# Side-chain replacements in a minibinder against a TPR repeat-containing protein

The target, a TPR repeat-containing protein from Verrucomicrobiota (possibly one domain of it): MLYLSQPSKVQSLETQRALNAADGYLYFNLLDEALEELGVIPDSEQKDSPVMLARIRLLLHKKEWRSAELLSAQGTGLHPDEGEFTVQRAFALHKLDRDEKAEQVILAAPDWIRRTGILHYNLACYEARLGDISTARQCIDTAIQINAGIKKSARVDPDLQSLWN

The starting design, a 75-residue minibinder: MTIEKNPINMLYAFVRRFEKRKHEKVPEEINERMDKVSEELSVEEVKKLIKLAIKEIEGKDKEVVEKLKKMLKEL

Modelled complex:
């Protein structure tokens, strides 16, 4: 069996704990606390994909779309096997009103990312969490068109509950 | 999608908030058990850990205790 990418780097135990805490703070919209947790992570781990993804989630919650796009673009270069960077980048570009570029980024993504619908599902989750219900519905409809099997999961996903009420 | 681990991540957050605000550490056993539960999905183990964290923090930080009790009630 072939590995399709370099082995994932395992973060230190304290970094894993900091990432978990930062996600907890982010859930409660405690952005300063989340940022502080990410800031204590050693410099040698700051470019690891889980740490970069956490920083991008924070930037997206702060609506710092350009900073989120730039960091996501860097993430695609450093971690080509992590499709979440493409999802976050396309979302940030959409919020910057650069939909043509967002499409180019999606179309340039590895084929396995584009064919699963996960890209569109995650975009729906981000839009719903940020309160843009109409855009989130469009994204989830696209995801269901690609993979009808996710419709049941979407109904119960906590991120998407605002779409159904 | 990363939100499906929220109860244990919320516990990490509030324990670390207590430790930073009060300059005091919970017993390392609590951190070690959080790490184990974070790797395994177990609602019952999360409830047990929340109760242990409440016991350690009660009387020291009312805000954190109140939030932990609310989490326990909602599980």
């Amino acid at each position: 069996m072939l590995y399709l990418s370099q082995p994932s780097k395992v973060q230190s135990l304290e970094t894993q704990r900091a990432l978990n805490a930062a996600d907890g703070y982010l859930y409660f919209n405690l952005l300063d606390e989340a940022l502080e947790e990410l800031g204590v992570i050693p410099d040698s781990e700051q470019k690891d994909s889980p740490v970069m993804l956490a920083r991008i989630r924070l930037l997206l919650h702060k609506k710092e779309w350009r900073s989120a796009e730039l960091l996501s673009a860097q993430g695609t270069g450093l971690h080509p096997d992590e499709g979440e960077f493409t999802v976050q980048r396309a979302f940030a570009l959409h919020k910057l009103d650069r939909d043509e570029k967002a499409e180019q980024v999606i179309l340039a993504a590895p084929d396995w990312i584009r064919r699963t619908g996960i890209l569109h599902y995650n975009l729906a989750c981000y839009e719903a969490r940020l309160g843009d219900i109409s855009t989130a519905r469009q994204c989830i409809d696209t995801a269901i068109q690609i993979n009808a099997g996710i419709k049941k999961s979407a109904r119960v996903d906590p991120d998407l509950q605002s779409l159904w009420n | 999608m990363t939100i499906e681990k929220n109860p244990i991540n919320m516990l990490y957050a509030f324990v670390r908030r207590f430790e930073k605000r009060k300059h005091e550490k919970v017993p390392e056993e609590i951190n070690e058990r959080m790490d184990k539960v974070s790797e395994e999905l177990s609602v019952e183990e999360v409830k047990k850990l929340i109760k242990l964290a409440i016991k350690e923090i009660e009387g020291k930080d009312k805000e954190v205790v109140e939030k932990l009790k609310k989490m326990l009630k909602e599980l």

The site on the target is mostly helical. At its centre, small A21 and G24 lie beside aromatic Y25, Y27 and F28. Around them are polar N20, basic R17 and acidic E14, D23, E33 and E37. The binder lays helix 1 across this surface, while helix 2 meets target R17 and N20.

All structures and outcomes here are computed, and none comes from a binding measurement. Each mutant is made from the running best, initially the starting design, and compared with it.

## 1. R17M and N31Y

With R17M and N31Y, predicted affinity is much higher. In helix 1, binder M17 keeps the backbone hydrogen bond to target Y25 but gives up the arginine's salt bridge to target E33. In helix 2, binder Y31 lies against target R17, as the asparagine did. An aromatic ring plausibly offers that arginine a broader surface, though the effects of the replacements cannot be separated here. Both enter the running best.

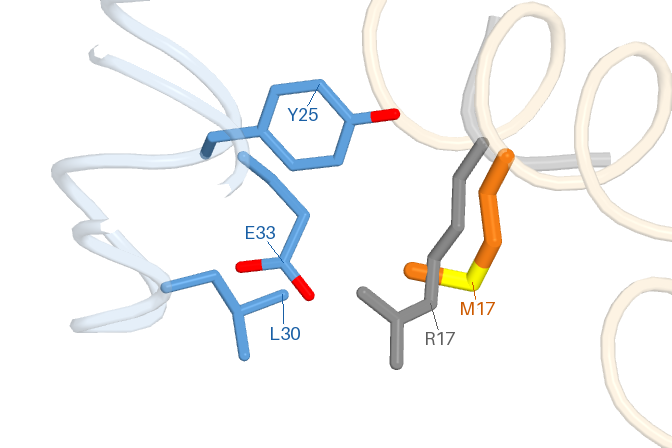
R17M beside target Y25, L30 and E33, with the old side chain gray, the new one orange and target residues blue. Dashes in these pictures mark polar contacts in a single prediction; a bond that most other predictions lack is treated as absent in the text.

## 2. Y12Q and R16S

Y12Q and R16S, both in helix 1, are predicted to diminish binding. Binder Q12 still meets target R17, N20 and A21, but without a ring. Binder S16 trades salt bridges to target E14 and E37 for hydrogen bonds to target Y25 and E37. The binder shifts, and its E28 and Y31 lose hold of target R17, which may account for the decline. Neither replacement is kept.

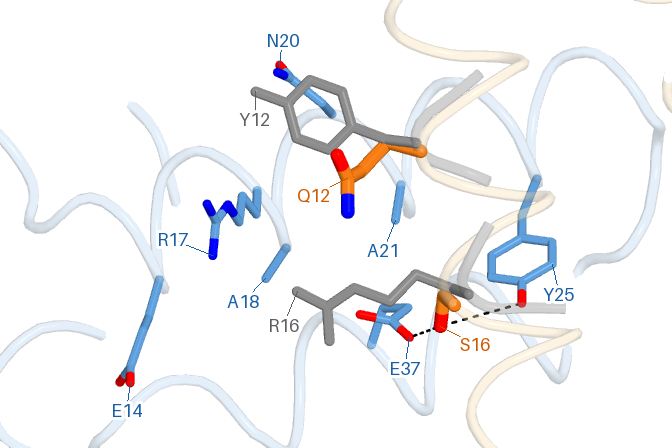
Y12Q and R16S among target E14, R17, N20, A21, Y25 and E37.

## 3. F14M

F14M is predicted to boost binding. This helix 1 position rests against target F28 with either side chain. Elsewhere, binder I3 gains contact with target H61, and binder N9 forms a hydrogen bond to target D23. A flexible methionine may let the helix settle more comfortably than a rigid ring does. F14M joins the running best.

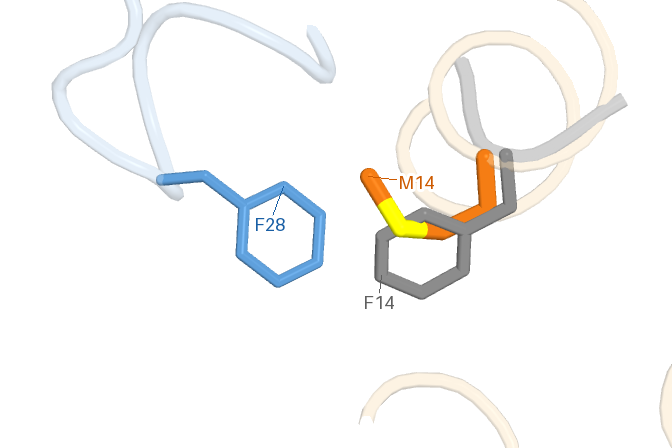
F14M next to target F28.

## 4. I3W and M10W

I3W and M10W leave predicted affinity about the same. In the binder's opening loop, W3 touches target L60 and H61, where isoleucine touched target L26 and H61. In helix 1, W10 covers target Y27 and F28 just as methionine did. Binder E74 also gains a hydrogen bond to target Y27, yet the larger side chains bring no net benefit and are not retained.

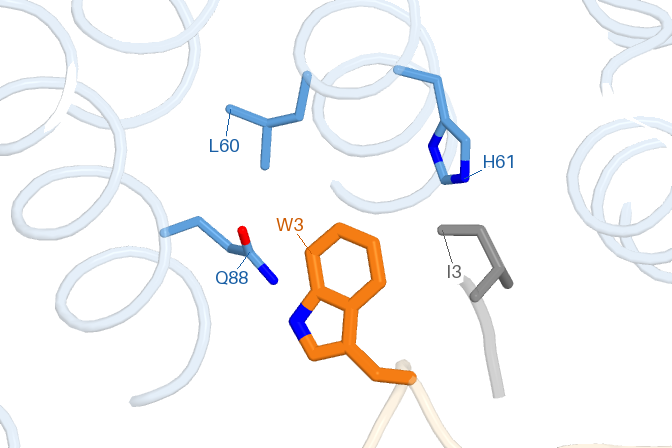
I3W near target L60, H61 and Q88, with the old binder overlaid on the new pose.

## 5. E4D and D35H

Predicted affinity is lower with E4D and D35H. Binder loop position 4 has no lasting contact with either acid. In helix 2, H35 only grazes target Q16, whereas aspartate formed a salt bridge with target R17. Losing that charge pair is the likelier cause, although the hydrogen bond from binder N9 to target D23 also disappears. The running best stands.

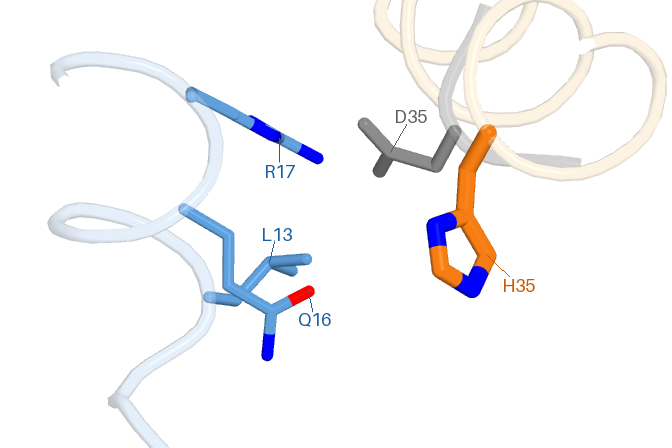
D35H with target L13, Q16 and R17.

## 6. E4H and S42D

The loop replacements E4H and S42D are predicted to boost binding. Binder H4 brushes target R129 and D159, where glutamate had no stable partner, and binder position 42 makes no sustained contact before or after. These faint contacts do not explain the gain. Both replacements are carried forward.

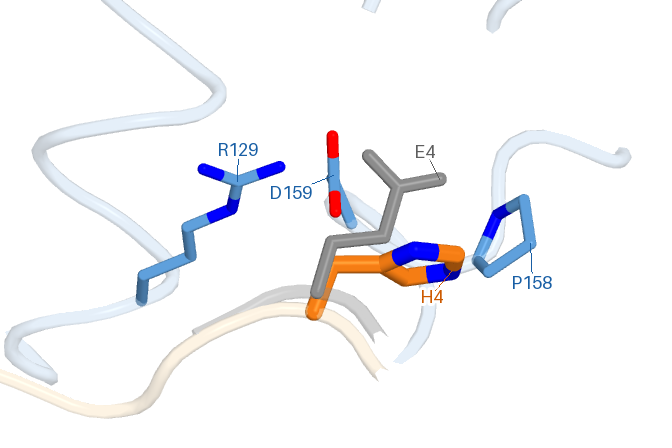
E4H near target R129, P158 and D159.

## 7. A13M and K20N

A13M with K20N gives lower predicted affinity. In helix 1, binder A13 nestles against target A21, G24 and Y25. Methionine also reaches target F28, but the backbone hydrogen bond to target Y25 is lost, suggesting crowding. Further along the helix, binder N20 lacks the lysine's salt bridge to target E36. Either change could be costly, and both are dropped.

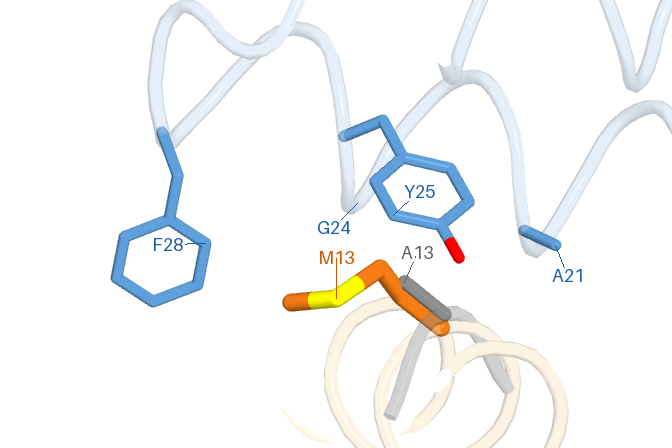
A13M against target A21, G24, Y25 and F28.

## 8. M10L and D35E

Together, M10L and D35E are predicted to diminish binding. Binder L10 retains target Y27 and F28 and adds target G24. Binder E35 preserves the salt bridge to target R17 and also touches target L13. The contacts offer no clear explanation, so even chemically similar replacements that keep their partners can carry a predicted cost. The running best is unchanged.

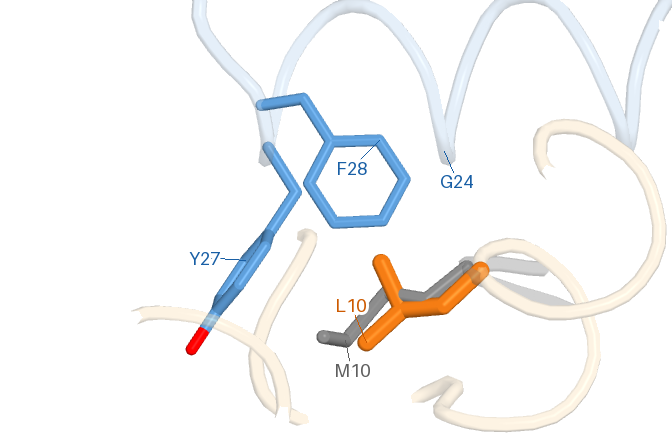
M10L beside target G24, Y27 and F28.

## 9. N9Y

N9Y makes little difference to predicted affinity. Early in helix 1, tyrosine stays against target N20 and D23 but lacks the asparagine's hydrogen bond to the latter. Other contacts come and go, including a new backbone hydrogen bond between binder M1 and target H61. The bond at position 9 seems dispensable, or its loss is offset. N9Y is not adopted.

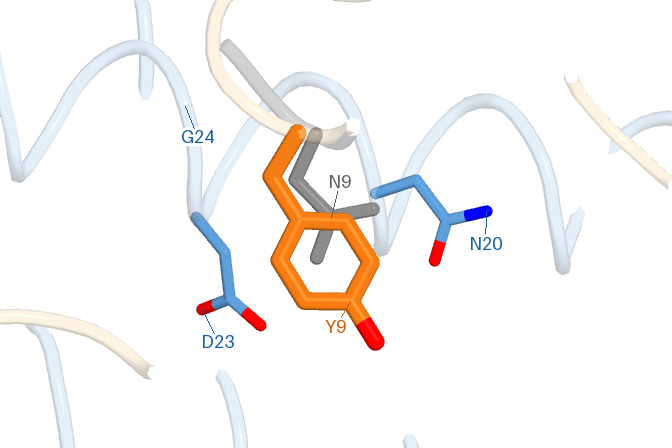
N9Y with target N20, D23 and G24.

## 10. K5S and E74D

With K5S and E74D, predicted affinity is essentially unchanged. Binder K5, in the opening loop, leans on target Y27, and binder E74, in helix 4, skims the same ring. Neither shorter replacement maintains contact, which suggests that these peripheral touches contribute little. The mutant is set aside.

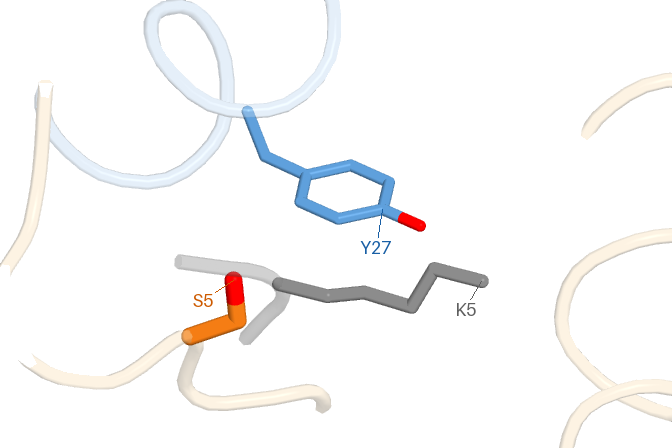
K5S beside target Y27.

## 11. E74S

E74S has no appreciable effect on predicted binding. Serine loses the glutamate's glancing contact with target Y27, while binder I3 leaves target H61 and binder K5 leaves target Y27. As with the previous mutant, this edge of the interface appears forgiving. The running best keeps E74.

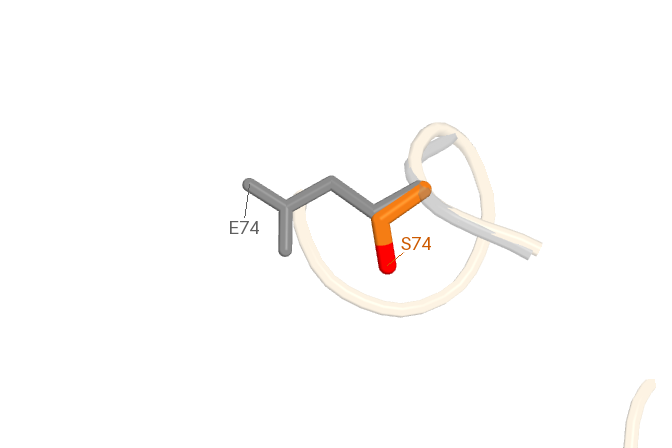
E74S, with the old binder overlaid on the new pose and no target residue near enough to draw.

## 12. A13T and K20A

A13T and K20A are predicted to diminish binding. Binder T13 hydrogen-bonds to the backbone of target A21 and Y25 and reaches target F28, while binder M71 loses contact with that ring. Binder A20 cannot form the lysine's salt bridge to target E36. A branched residue may fit poorly at position 13, or the missing charge pair may outweigh the new bonding. Neither replacement is kept.

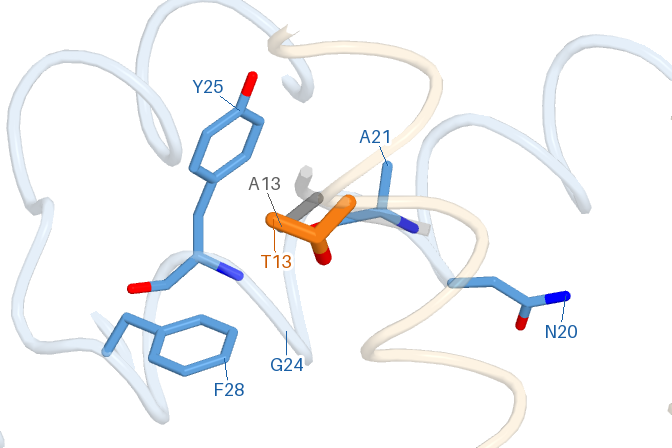
A13T among target N20, A21, G24, Y25 and F28.

## 13. A13L and M14V

For A13L with M14V, predicted affinity is much lower. Binder L13 reaches target F28 but loses target A21 and the backbone hydrogen bond to target Y25. Binder V14, shorter than methionine, no longer holds target F28, and polar links to target D23 and E14 also vanish. Extra bulk at position 13 and less reach at 14 plausibly spoil the fit of helix 1. The running best stands.

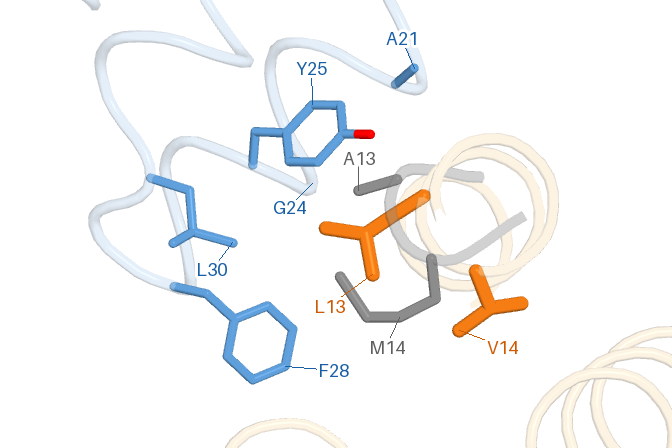
A13L and M14V facing target A21, G24, Y25, F28 and L30.

## 14. N9S

Predicted affinity holds about level with N9S. Serine remains against target N20 and D23, and hydrogen-bonds to the former where asparagine bonded to the latter. Taken with N9Y, this suggests that binder position 9 accepts side chains of quite different sizes. The running best retains asparagine.

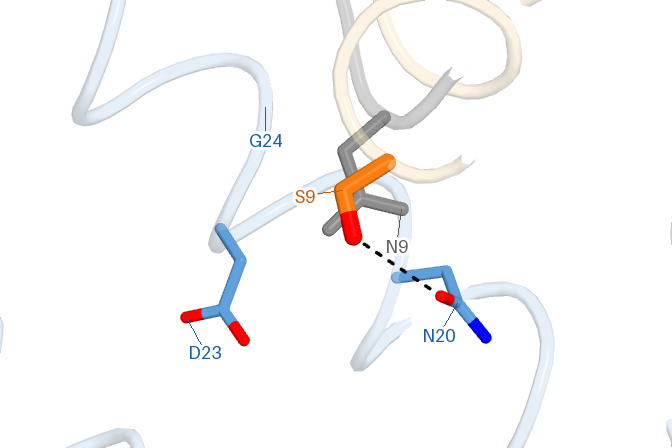
N9S with target N20, D23 and G24.

## 15. E32F

E32F is predicted neither to boost nor to diminish binding noticeably. Glutamate and phenylalanine alike make only marginal contact with target R17 from this helix 2 position. The ring probably sits too far out to offer the arginine a useful surface, and it is not carried forward.

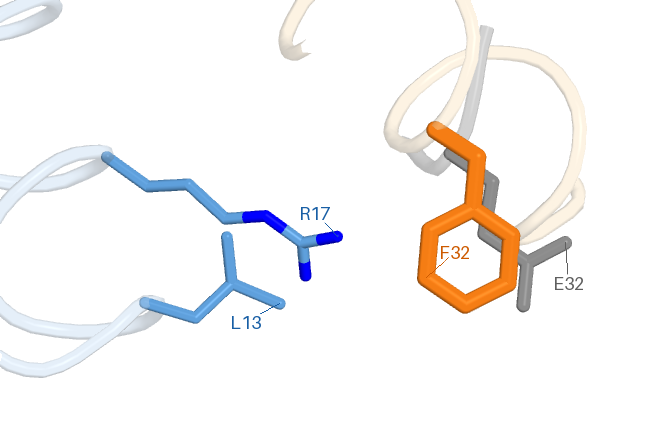
E32F near target L13 and R17.

## 16. E32Y and D35T

Predicted affinity is lower after E32Y and D35T. Neither new side chain in helix 2 keeps contact with the target, so the salt bridge from binder D35 to target R17 is gone, and the binder shifts. Since an aromatic residue at position 32 is tolerated in mutant 15, the missing aspartate is the more probable cause. Both replacements are dropped.

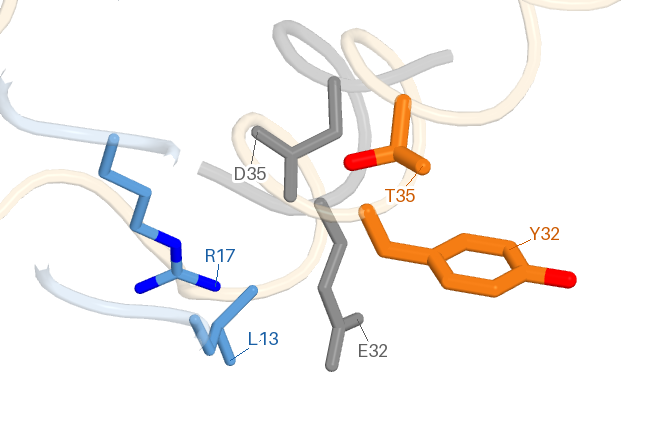
E32Y and D35T with target L13 and R17.

## 17. R16V

R16V leaves predicted affinity roughly where it was. In helix 1, valine keeps contact with target A21 but gives up the salt bridges to target E14 and E37. Those bridges may add little net benefit, as often happens when charged groups must shed water to pair. This also hints that losing them is not enough to explain mutant 2. The running best keeps R16.

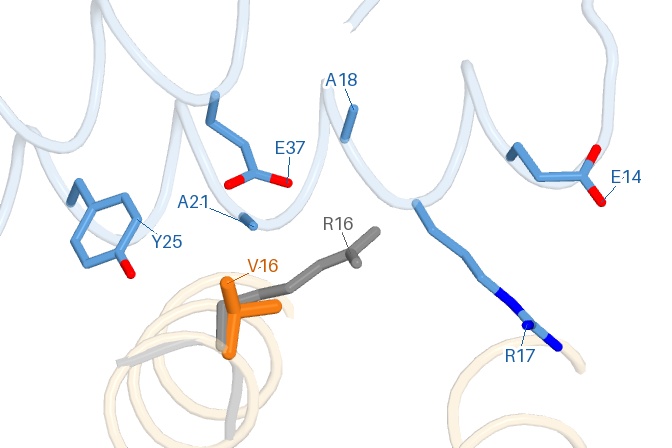
R16V among target E14, R17, A18, A21, Y25 and E37.

## 18. Y31N and D35E

Y31N and D35E are predicted to diminish binding sharply. Neither binder N31, the starting residue, nor binder E35 holds target R17. The binder moves, with its A13 leaving target A21 and its M14 leaving target F28. D35E also appears in mutant 8, where the drop is smaller, so the tyrosine probably matters, although no mutant isolates it. The pair is not kept.

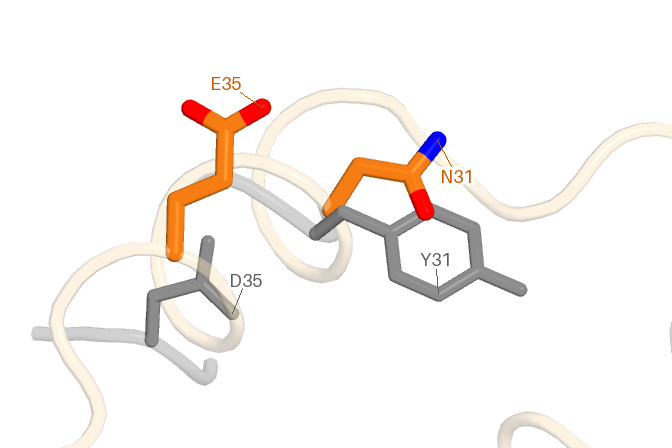
Y31N and D35E, with the old binder overlaid on the new pose and no target residue near enough to draw.

## 19. I3M and Y12R

With I3M and Y12R, predicted affinity is much lower. Binder M3 leaves the isoleucine's patch of target L26, Y27 and H61 and only brushes target R129 and D159. Binder R12 keeps target N20 and A21 but loses target R17. Putting a positive charge in place of a ring beside that arginine may cause repulsion, though the loop change could contribute too. Neither replacement is adopted.

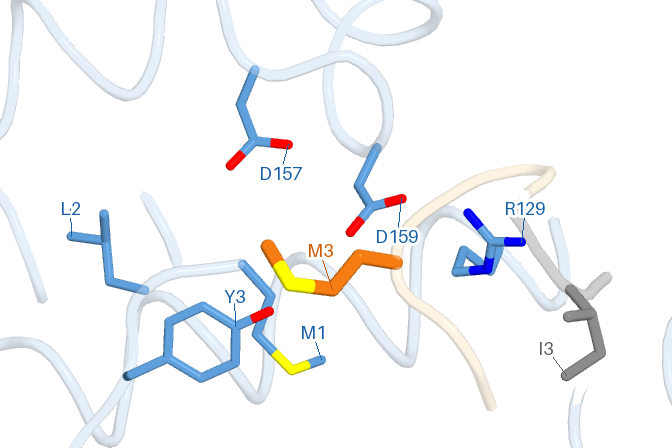
I3M near target M1, L2, Y3, R129, D157 and D159, with the old binder overlaid on the new pose.

## The final design and what this target wants

The best design overall is mutant 6, which carries E4H, F14M, R17M, N31Y and S42D. Its predicted affinity is much higher than that of the start, and its interface is modelled with confidence.

Final sequence: MTIHKNPINMLYAMVRMFEKRKHEKVPEEIYERMDKVSEELDVEEVKKLIKLAIKEIEGKDKEVVEKLKKMLKEL

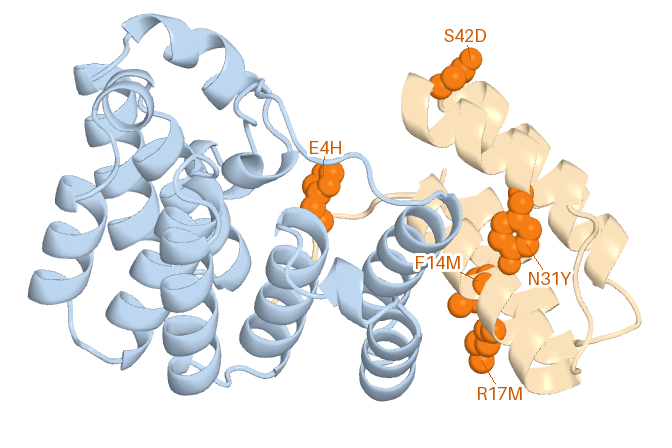
The whole final complex, with the target pale blue, the binder pale orange and side chains that differ from the start as orange spheres.

The predictions favor a binder that surrounds target R17 with aromatic rings and acids, here binder Y12, Y31, E28 and D35. Every mutant that replaces binder Y12, Y31 or D35 has lower predicted affinity, even with glutamate at 35, although each also carries a second replacement.

Along helix 1, they favor a small residue at binder position 13, facing target A21, G24 and Y25. Larger residues there fare worse, again always in paired replacements. Flexible hydrophobic side chains suit the target's aromatic patch, with binder M10, M14 and M17 covering target Y25, Y27 and F28 between them. Of these, only M14 shows a predicted gain in isolation. Binder K20, paired with target E36, is worth keeping on present evidence, as is the unexplained combination of binder H4 and D42.

Binder positions 5, 9, 16, 32 and 74 tolerate at least some change. The predictions argue against adding bulk at binder position 13, losing reach toward target F28, and removing the rings or the aspartate around target R17, especially when a positive charge takes a ring's place.